Side-chain replacements in a minibinder against holo-[acyl-carrier-protein] synthase

The target was bacterial holo-[acyl-carrier-protein] synthase.

Target sequence: MIHGIGIDMVAVSRMRDNIDQYGNNFASKILNDHELKEYESVSSPAHYLAKHFAAKEALTKALGTGFRDGISLKNISIHHETSGQPRIVCDGKTREIMSSIGIVSCHLSLSDEKDYAYACVVLEKTHAAGH

Starting binder sequence: DRRLEELYRRVRRARTAEEKRRILRMMLREARRLGDEEISYLIDEALHLHRQGLPSLVGEVLRDYAEIAERRRRQQ

Here is the predicted structure of the unmutated complex.
């Protein structure tokens, strides 16, 4: 059963401008420590940030909660499977909220162009059956 | 500072972008009045991100503010 769907689009130039002005202080507002290590070695920091930010924003839209109630960008990680398929891994308060509403599956699709990153998240929850 | 603490609670409850900006400006003014350079930097950053329309990042900066405030309350 689908709990929610979220979509987000992020301009790469916005990420680039903030990186240019604020450096890693800006990146650390979006990325957790694990992601920051990966970020240091990518060929396009601005695209990396745009994709990660878009994915995290899409997740909160799919949840329907926004970034209130203790949800943090740092509790959301974007990982890649061996196949290259991206996936979302949540911890902390974000994982607690997802568990409390019965989320069992999180599907992520990422795409980017020269100027934009796009993310779509679909959340599935348990069917409220079985006594 | 109690004034900053009250403003922080208000900004978290703000329902519009205009209300949030106004409260953030009051927070900045208060931090500057107190001569608190660390807090002033954070609130100024929050205002910058707010102007760009990046509310989730404003939330992250305000979380950093709350951590500093909590740490200071625990110090003697």
């Amino acid at each position: 059963m689908i709990h929610g769907i979220g979509i987000d689009m992020v301009a790469v130039s916005r990420m680039r401008d903030n990186i240019d002005q604020y450096g890693n202080n800006f990146a650390s507002k979006i990325l957790n420590d694990h992601e920051l290590k990966e970020y240091e070695s990518v060929s396009s920091p601005a695209h990396y940030l745009a994709k990660h930010f878009a994915a995290k924003e899409a997740l909160t839209k799919a949840l329907g909660t926004g970034f209130r109630d203790g949800i943090s960008l740092k509790n959301i990680s974007i990982h890649h499977e061996t196949s290259g398929q991206p996936r979302i891994v949540c911890d902390g308060k974000t994982r607690e909220i997802m568990s409390s509403i019965g989320i069992v599956s999180c599907h992520l699709s990422l795409s980017d162009e020269k100027d934009y990153a796009y993310a779509c998240v679909v959340l599935e929850k348990t069917h409220a059956a079985g006594h | 500072d109690r004034r900053l603490e009250e403003l922080y609670r208000r900004v978290r409850r703000a329902r519009t972008a205009e209300e949030k900006r106004r409260i953030l400006r009051m927070m900045l003014r208060e931090a500057r009045r107190l001569g608190d350079e660390e807090i002033s930097y954070l609130i100024d950053e929050a205002l910058h991100l707010h102007r760009q329309g990046l509310p989730s990042l404003v939330g992250e900066v305000l979380r950093d503010y709350a951590e500093i405030a909590e740490r200071r309350r625990r110090q003697q």

The structures and binding effects described here, however plausible, were computed rather than measured.

The first variant carried Gln52Thr in helix 3 of the binder. In the starting design, which served as the initial reference, Gln52 formed a hydrogen bond with target Asn18. The predicted change in binding was a decrease. The variant could not be placed reliably on the target, but threonine was plausibly too short to reach the partner of the glutamine amide. Gln52 was retained.

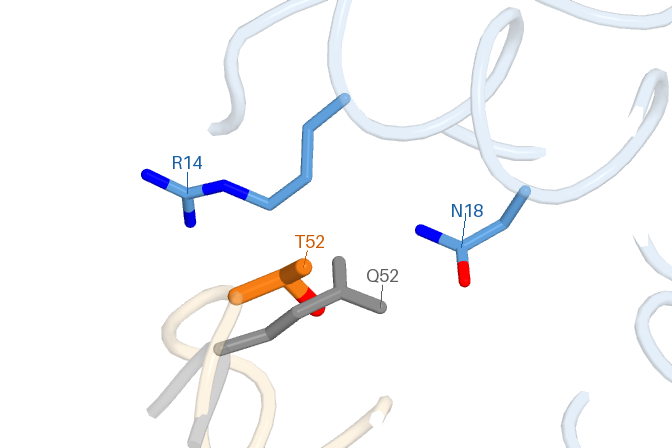
Gln52Thr is shown near target Arg14 and Asn18, with the old side chain in gray, the new one in orange and target residues in blue. The close-ups each come from a single predicted structure, whose polar contacts are dashed; the text goes by what most predictions agree on, which may be fewer bonds.

Asp64Ala, in helix 4, replaced a binder residue that formed a salt bridge with target Lys29. Relative to the reference, it was predicted to be detrimental to binding. No dependable bound structure emerged. Since alanine has no charge with which to pair a lysine, loss of the salt bridge was the likely cause, and Asp64 stayed.

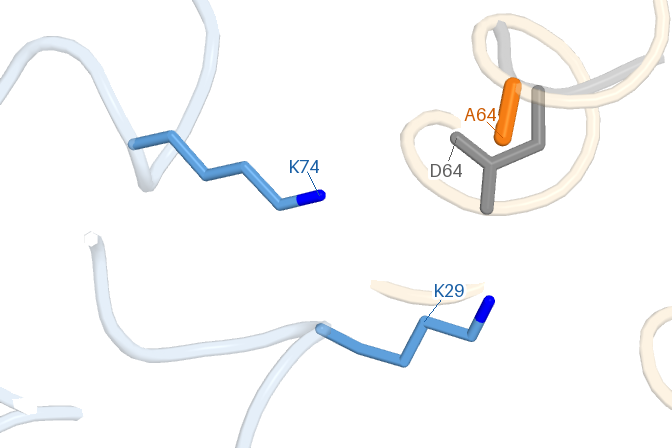
Asp64Ala is overlaid on the reference pose beside target Lys29 and Lys74.

Leu54Phe/Glu60Asp/Arg63Pro changed three binder positions. The loop residue Leu54 lay against target Arg14 and Phe53. In helix 4, Glu60 hydrogen-bonded to target Ser72 and the backbone of target Leu73, while Arg63 only grazed target Ile71 and Ser72. The computed effect on binding, judged against the reference, was a large reduction, and the new contacts were uncertain. Proline may have disrupted the helix, or aspartate may have fallen short of its partners, but this variant could not separate the causes. It was discarded.

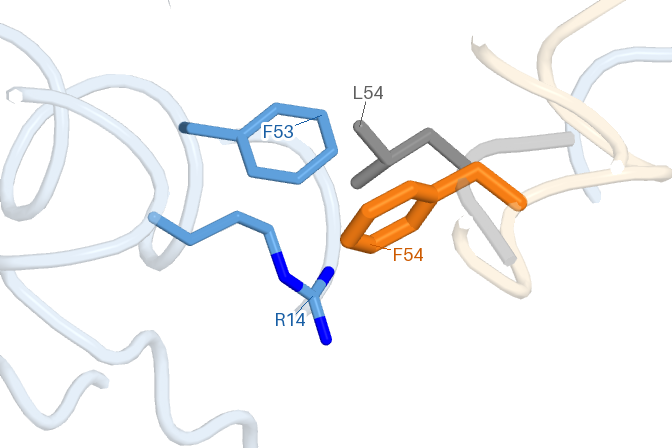
Leu54Phe is overlaid on the reference pose near target Arg14 and Phe53.

Leu54Phe was then made alone, altering the loop side chain that rested on target Arg14 and Phe53. Predicted binding increased. Phe54 preserved those contacts and also reached target Met15, suggesting that the larger ring covered this partly nonpolar surface more fully than leucine did. The preceding loss therefore probably arose in helix 4. This variant became the reference.

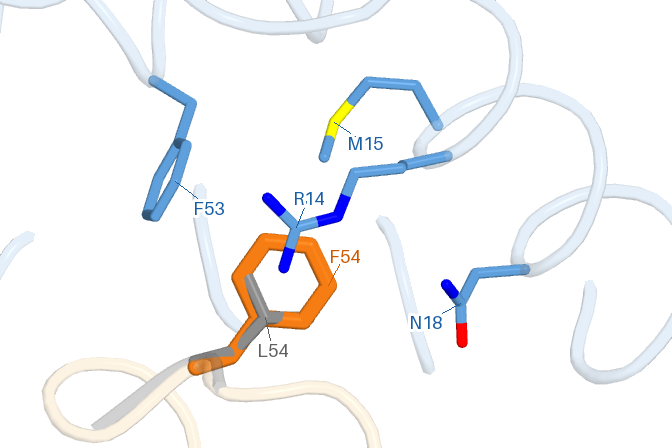
Leu54Phe is shown with target Arg14, Met15, Asn18 and Phe53.

Gln52Asn/Phe54Glu/Leu57Ile altered the binder loop and the helices on either side. Gln52 hydrogen-bonded to target Asn18 and, through its backbone, to target Arg14. Phe54 touched target Arg14, Met15 and Phe53, and Leu57 lay against target Phe26, Lys29 and Phe53. The combination was expected to be strongly detrimental relative to the reference, and it was dropped. Its bound arrangement was unresolved. A carboxylate in place of the ring was a plausible cause, although the other replacements could have contributed.

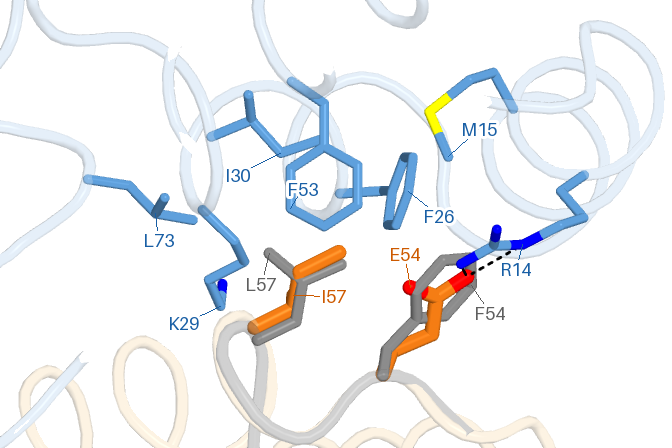
Leu57Ile and Phe54Glu are shown among target residues including Arg14, Met15, Phe26 and Phe53.

In Ile39Phe/Phe54Glu/Asp64Glu, the same loop replacement had different companions. Binder Ile39 made no persistent contact with the target, whereas Asp64 now formed salt bridges with target Lys29 and Lys74. The modelled effect on binding was a large reduction, so the reference stood. No reliable complex was obtained. The recurrence of Phe54Glu strengthened the suspicion that charge was poorly tolerated beside target Met15 and Phe53, without isolating that effect.

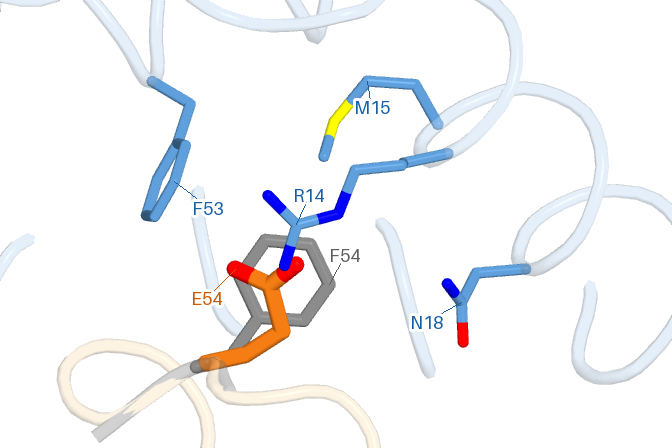
Phe54Glu is overlaid on the reference pose with target Arg14, Met15, Asn18 and Phe53.

His50Asn changed a residue in binder helix 3 that had no lasting contact with the target. The predicted result was a decrease in binding, and His50 was kept. Asn50 likewise made no steady contact, but a hydrogen bond between binder Tyr41 and target Asn25 disappeared. An indirect effect on the helix was possible, though the contacts at position 50 did not explain the result.

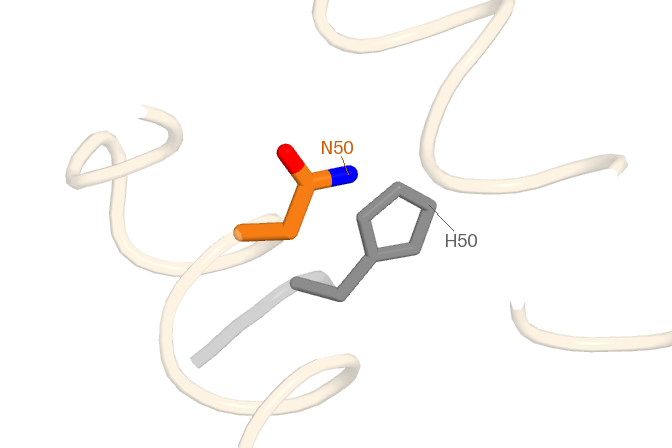
His50Asn is shown with no target residue close enough to be drawn.

Phe54Tyr added a hydroxyl to the binder ring that lay against target Arg14, Met15 and Phe53. Relative to the reference, it was predicted to be roughly neutral. Tyr54 still met target Met15 and Phe53, although it no longer rested on target Arg14. The aromatic ring thus seemed to be the useful feature, with no net benefit from the hydroxyl. The reference kept Phe54.

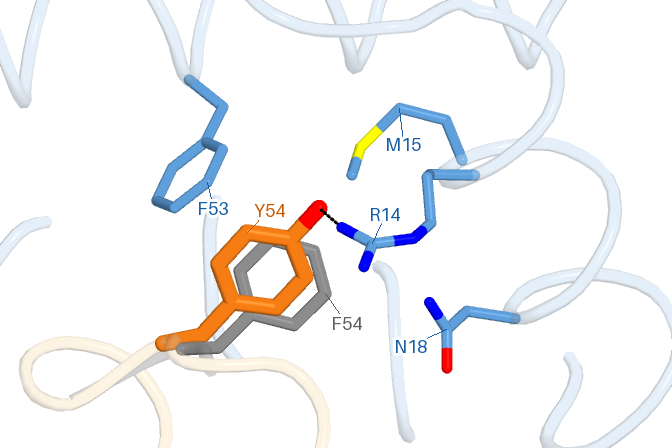
Phe54Tyr is shown beside target Arg14, Met15, Asn18 and Phe53.

Phe54Lys exchanged that same ring for a flexible, positively charged side chain. Its computed effect on binding, judged against the reference, was a large reduction, and no trustworthy placement was found. Lysine probably lost the broad nonpolar contact with target Met15 and Phe53, and it may also have been repelled by target Arg14. The replacement was not adopted.

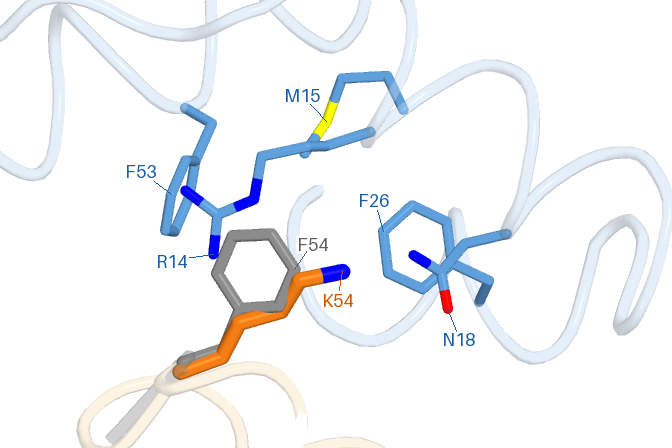
Phe54Lys is overlaid on the reference pose near target Arg14, Met15, Asn18, Phe26 and Phe53.

Gly53Glu/Leu57Val/Arg63Pro affected the binder loop and helix 4. Gly53 lightly brushed target Arg14, Leu57 contacted target Phe26, Lys29 and Phe53, and Arg63 leaned on target Ser72. Predicted binding decreased sharply, the new contacts could not be assigned, and the variant was set aside. Each replacement had a possible cost: glutamate restricts a loop more than glycine, valine fills less space than leucine, and proline lacks the backbone hydrogen that helps hold a helix together.

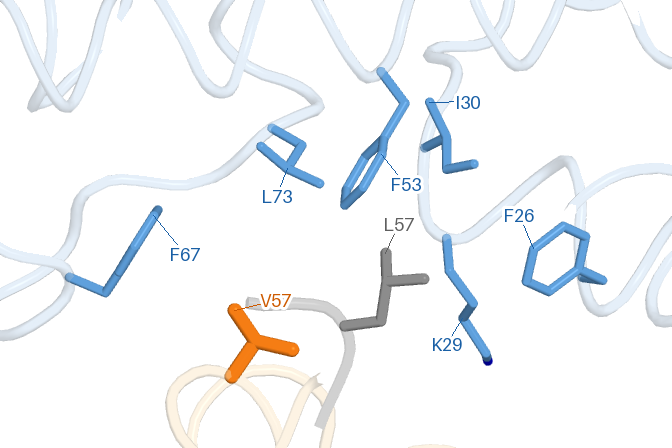
Leu57Val is overlaid on the reference pose among target residues including Phe26, Lys29, Ile30 and Phe53.

Ser56Ala removed the hydroxyl through which binder helix 4 hydrogen-bonded to target Glu57. It was predicted to be strongly detrimental relative to the reference, and the binder had no well-defined position on the target. Because alanine is similar in size and generally suits helices, the missing hydrogen bond was the most likely explanation. Ser56 was retained.

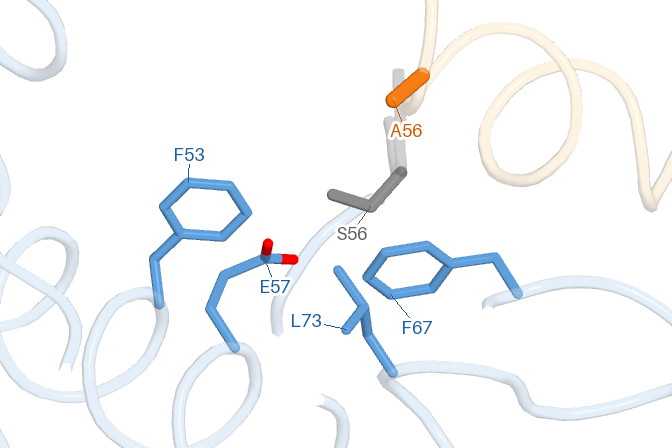
Ser56Ala is overlaid on the reference pose with target Phe53, Glu57, Phe67 and Leu73.

Val61Lys replaced a small nonpolar binder side chain that lay against target Lys29. The expected effect on binding was a large reduction, and Val61 stayed. Although the bound structure was uncertain, the replacement would have put a longer, positive side chain beside the target lysine, plausibly causing both crowding and repulsion.

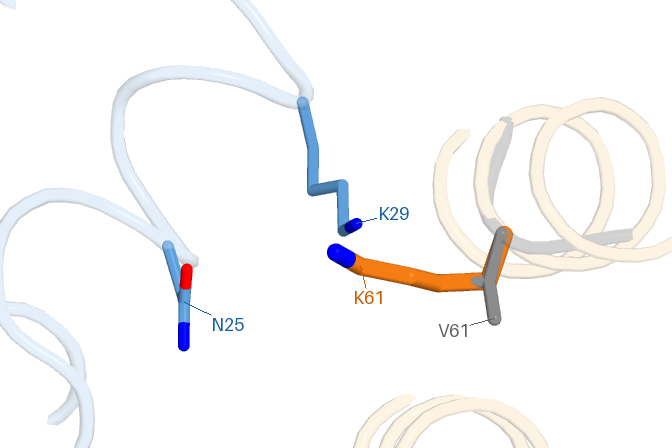
Val61Lys is overlaid on the reference pose beside target Asn25 and Lys29.

Tyr41Phe/Glu60Lys/Arg63Gln altered several polar groups of the binder. Tyr41 hydrogen-bonded to target Asn25, and Arg63 touched target Ser72. Glu60 lay against target Lys29, Ser72 and Leu73, with hydrogen bonds to the serine and the leucine backbone. The predicted change was a large decrease in binding, with no reliable new contacts, and the reference was unchanged. Charge reversal near target Lys29 was a reasonable suspect, but its contribution was not isolated.

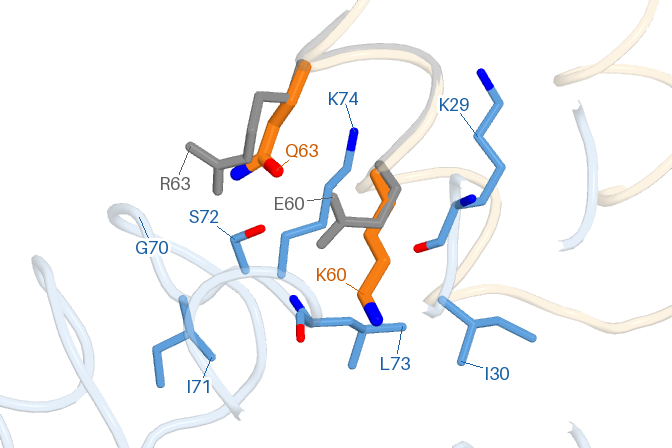
Glu60Lys and Arg63Gln are overlaid on the reference pose near target residues including Lys29, Ser72, Leu73 and Lys74.

Glu60Asn put a shorter, neutral amide in place of the binder carboxylate that engaged target Ser72 and Leu73. Relative to the reference, it was computed to be strongly detrimental and was not kept. The complex could not be modelled with confidence. Both the reach and the charge of glutamate may have mattered, since a carboxylate readily accepts hydrogen bonds from hydroxyl and backbone amide groups.

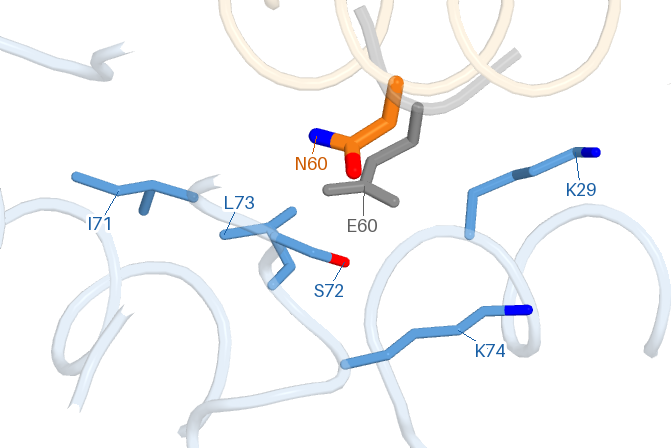
Glu60Asn is shown with target Lys29, Ile71, Ser72, Leu73 and Lys74.

Glu60Ser replaced the same hydrogen-bonding glutamate with a still smaller residue. Its predicted effect on binding, judged against the reference, was a reduction. Ser60 only grazed target Lys29 and no longer engaged target Ser72 or Leu73, which probably accounted for the loss. Elsewhere, the backbone of binder Gly53 gained a hydrogen bond to target Arg14, while binder Gln52 lost its bond to target Asn18. Why serine cost less than asparagine was unclear. Glu60 remained.

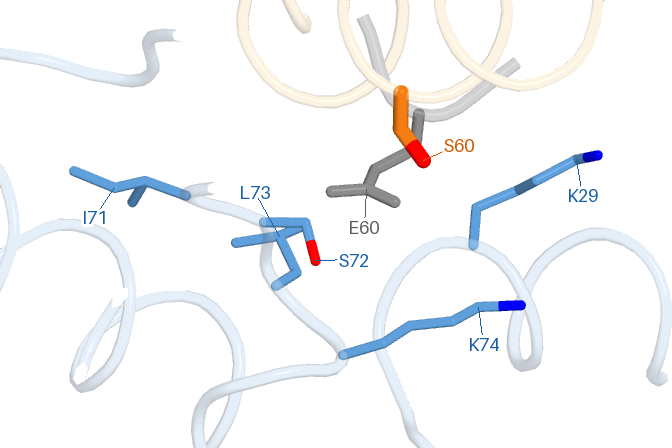
Glu60Ser is shown near target Lys29, Ile71, Ser72, Leu73 and Lys74.

Ile39Phe/Tyr41Gln/Leu57Ile spanned binder helices 3 and 4. Ile39 had no regular target partner, Tyr41 hydrogen-bonded to target Asn25, and Leu57 rested on target Phe26, Lys29 and Phe53. The predicted change in binding was an increase. Neither Phe39 nor Gln41 made a persistent contact, whereas Ile57 kept the partners of leucine and added target Ile30. Its different branching may have fitted this hydrophobic patch better, but no single replacement could be credited. All three passed into the new reference.

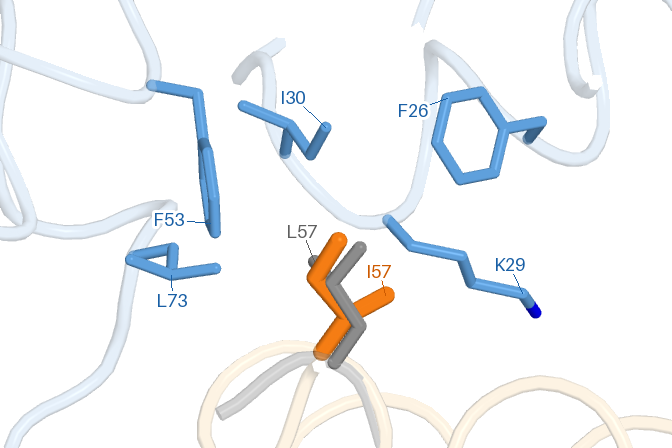
Leu57Ile is shown with target Phe26, Lys29, Ile30, Phe53 and Leu73.

Glu45Met, in binder helix 3, replaced a glutamate that hydrogen-bonded to target Asn25 in the reference and had paired with target Lys29 in the starting design. It was predicted to be strongly beneficial relative to the reference. Met45 lay against target Tyr22, Asn25 and Lys29, and binder Asp64 gained packing contact with that lysine. A flexible nonpolar side chain probably suited the tyrosine ring and the hydrocarbon part of the lysine better than a carboxylate, whose surface hydrogen bonds must compete with water. The replacement was kept.

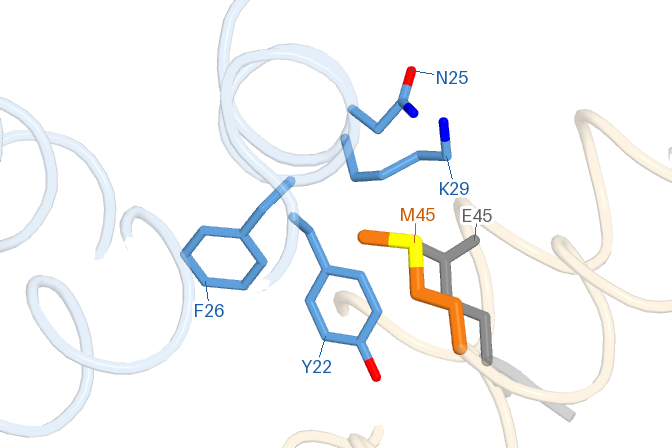
Glu45Met is shown beside target Tyr22, Asn25, Phe26 and Lys29.

The best design overall therefore carried Ile39Phe/Tyr41Gln/Glu45Met/Leu54Phe/Leu57Ile. It was predicted to bind far better than the starting design, and its interface was modelled with confidence.

Final binder sequence: DRRLEELYRRVRRARTAEEKRRILRMMLREARRLGDEEFSQLIDMALHLHRQGFPSIVGEVLRDYAEIAERRRRQQ

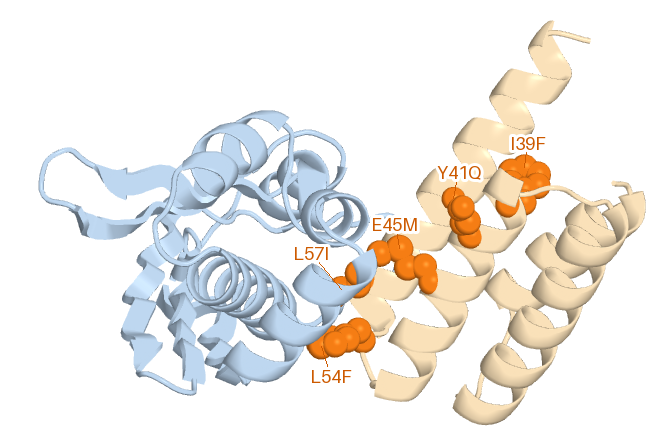
The whole final complex is shown with the target in pale blue, the binder in pale orange and the side chains that differ from the start as orange spheres.

Taken together, the predictions favored a binder with nonpolar side chains along the target helices. These were methionine at position 45 against target Tyr22, Asn25 and Lys29, an aromatic ring at 54 against target Met15 and Phe53, and valine at 61 beside target Lys29. Isoleucine at 57, facing target Phe26, Ile30 and Phe53, was favored only as part of a combination. Binder His48 and Leu49 covered target Tyr22 and Phe26, respectively, but were never varied.

Around this packing, the predictions favored specific polar groups on the binder: Gln52 for target Asn18, the Ser56 hydroxyl for target Glu57, Glu60 for target Ser72 and Leu73, and Asp64 for target Lys29 and Lys74. His50 was also preferred to asparagine, despite lacking a steady contact. They disfavored charge at binder position 54, lysine at 61, and shortening or removal of these polar groups. Proline within helix 4 also appeared best avoided, although it was examined only alongside other replacements.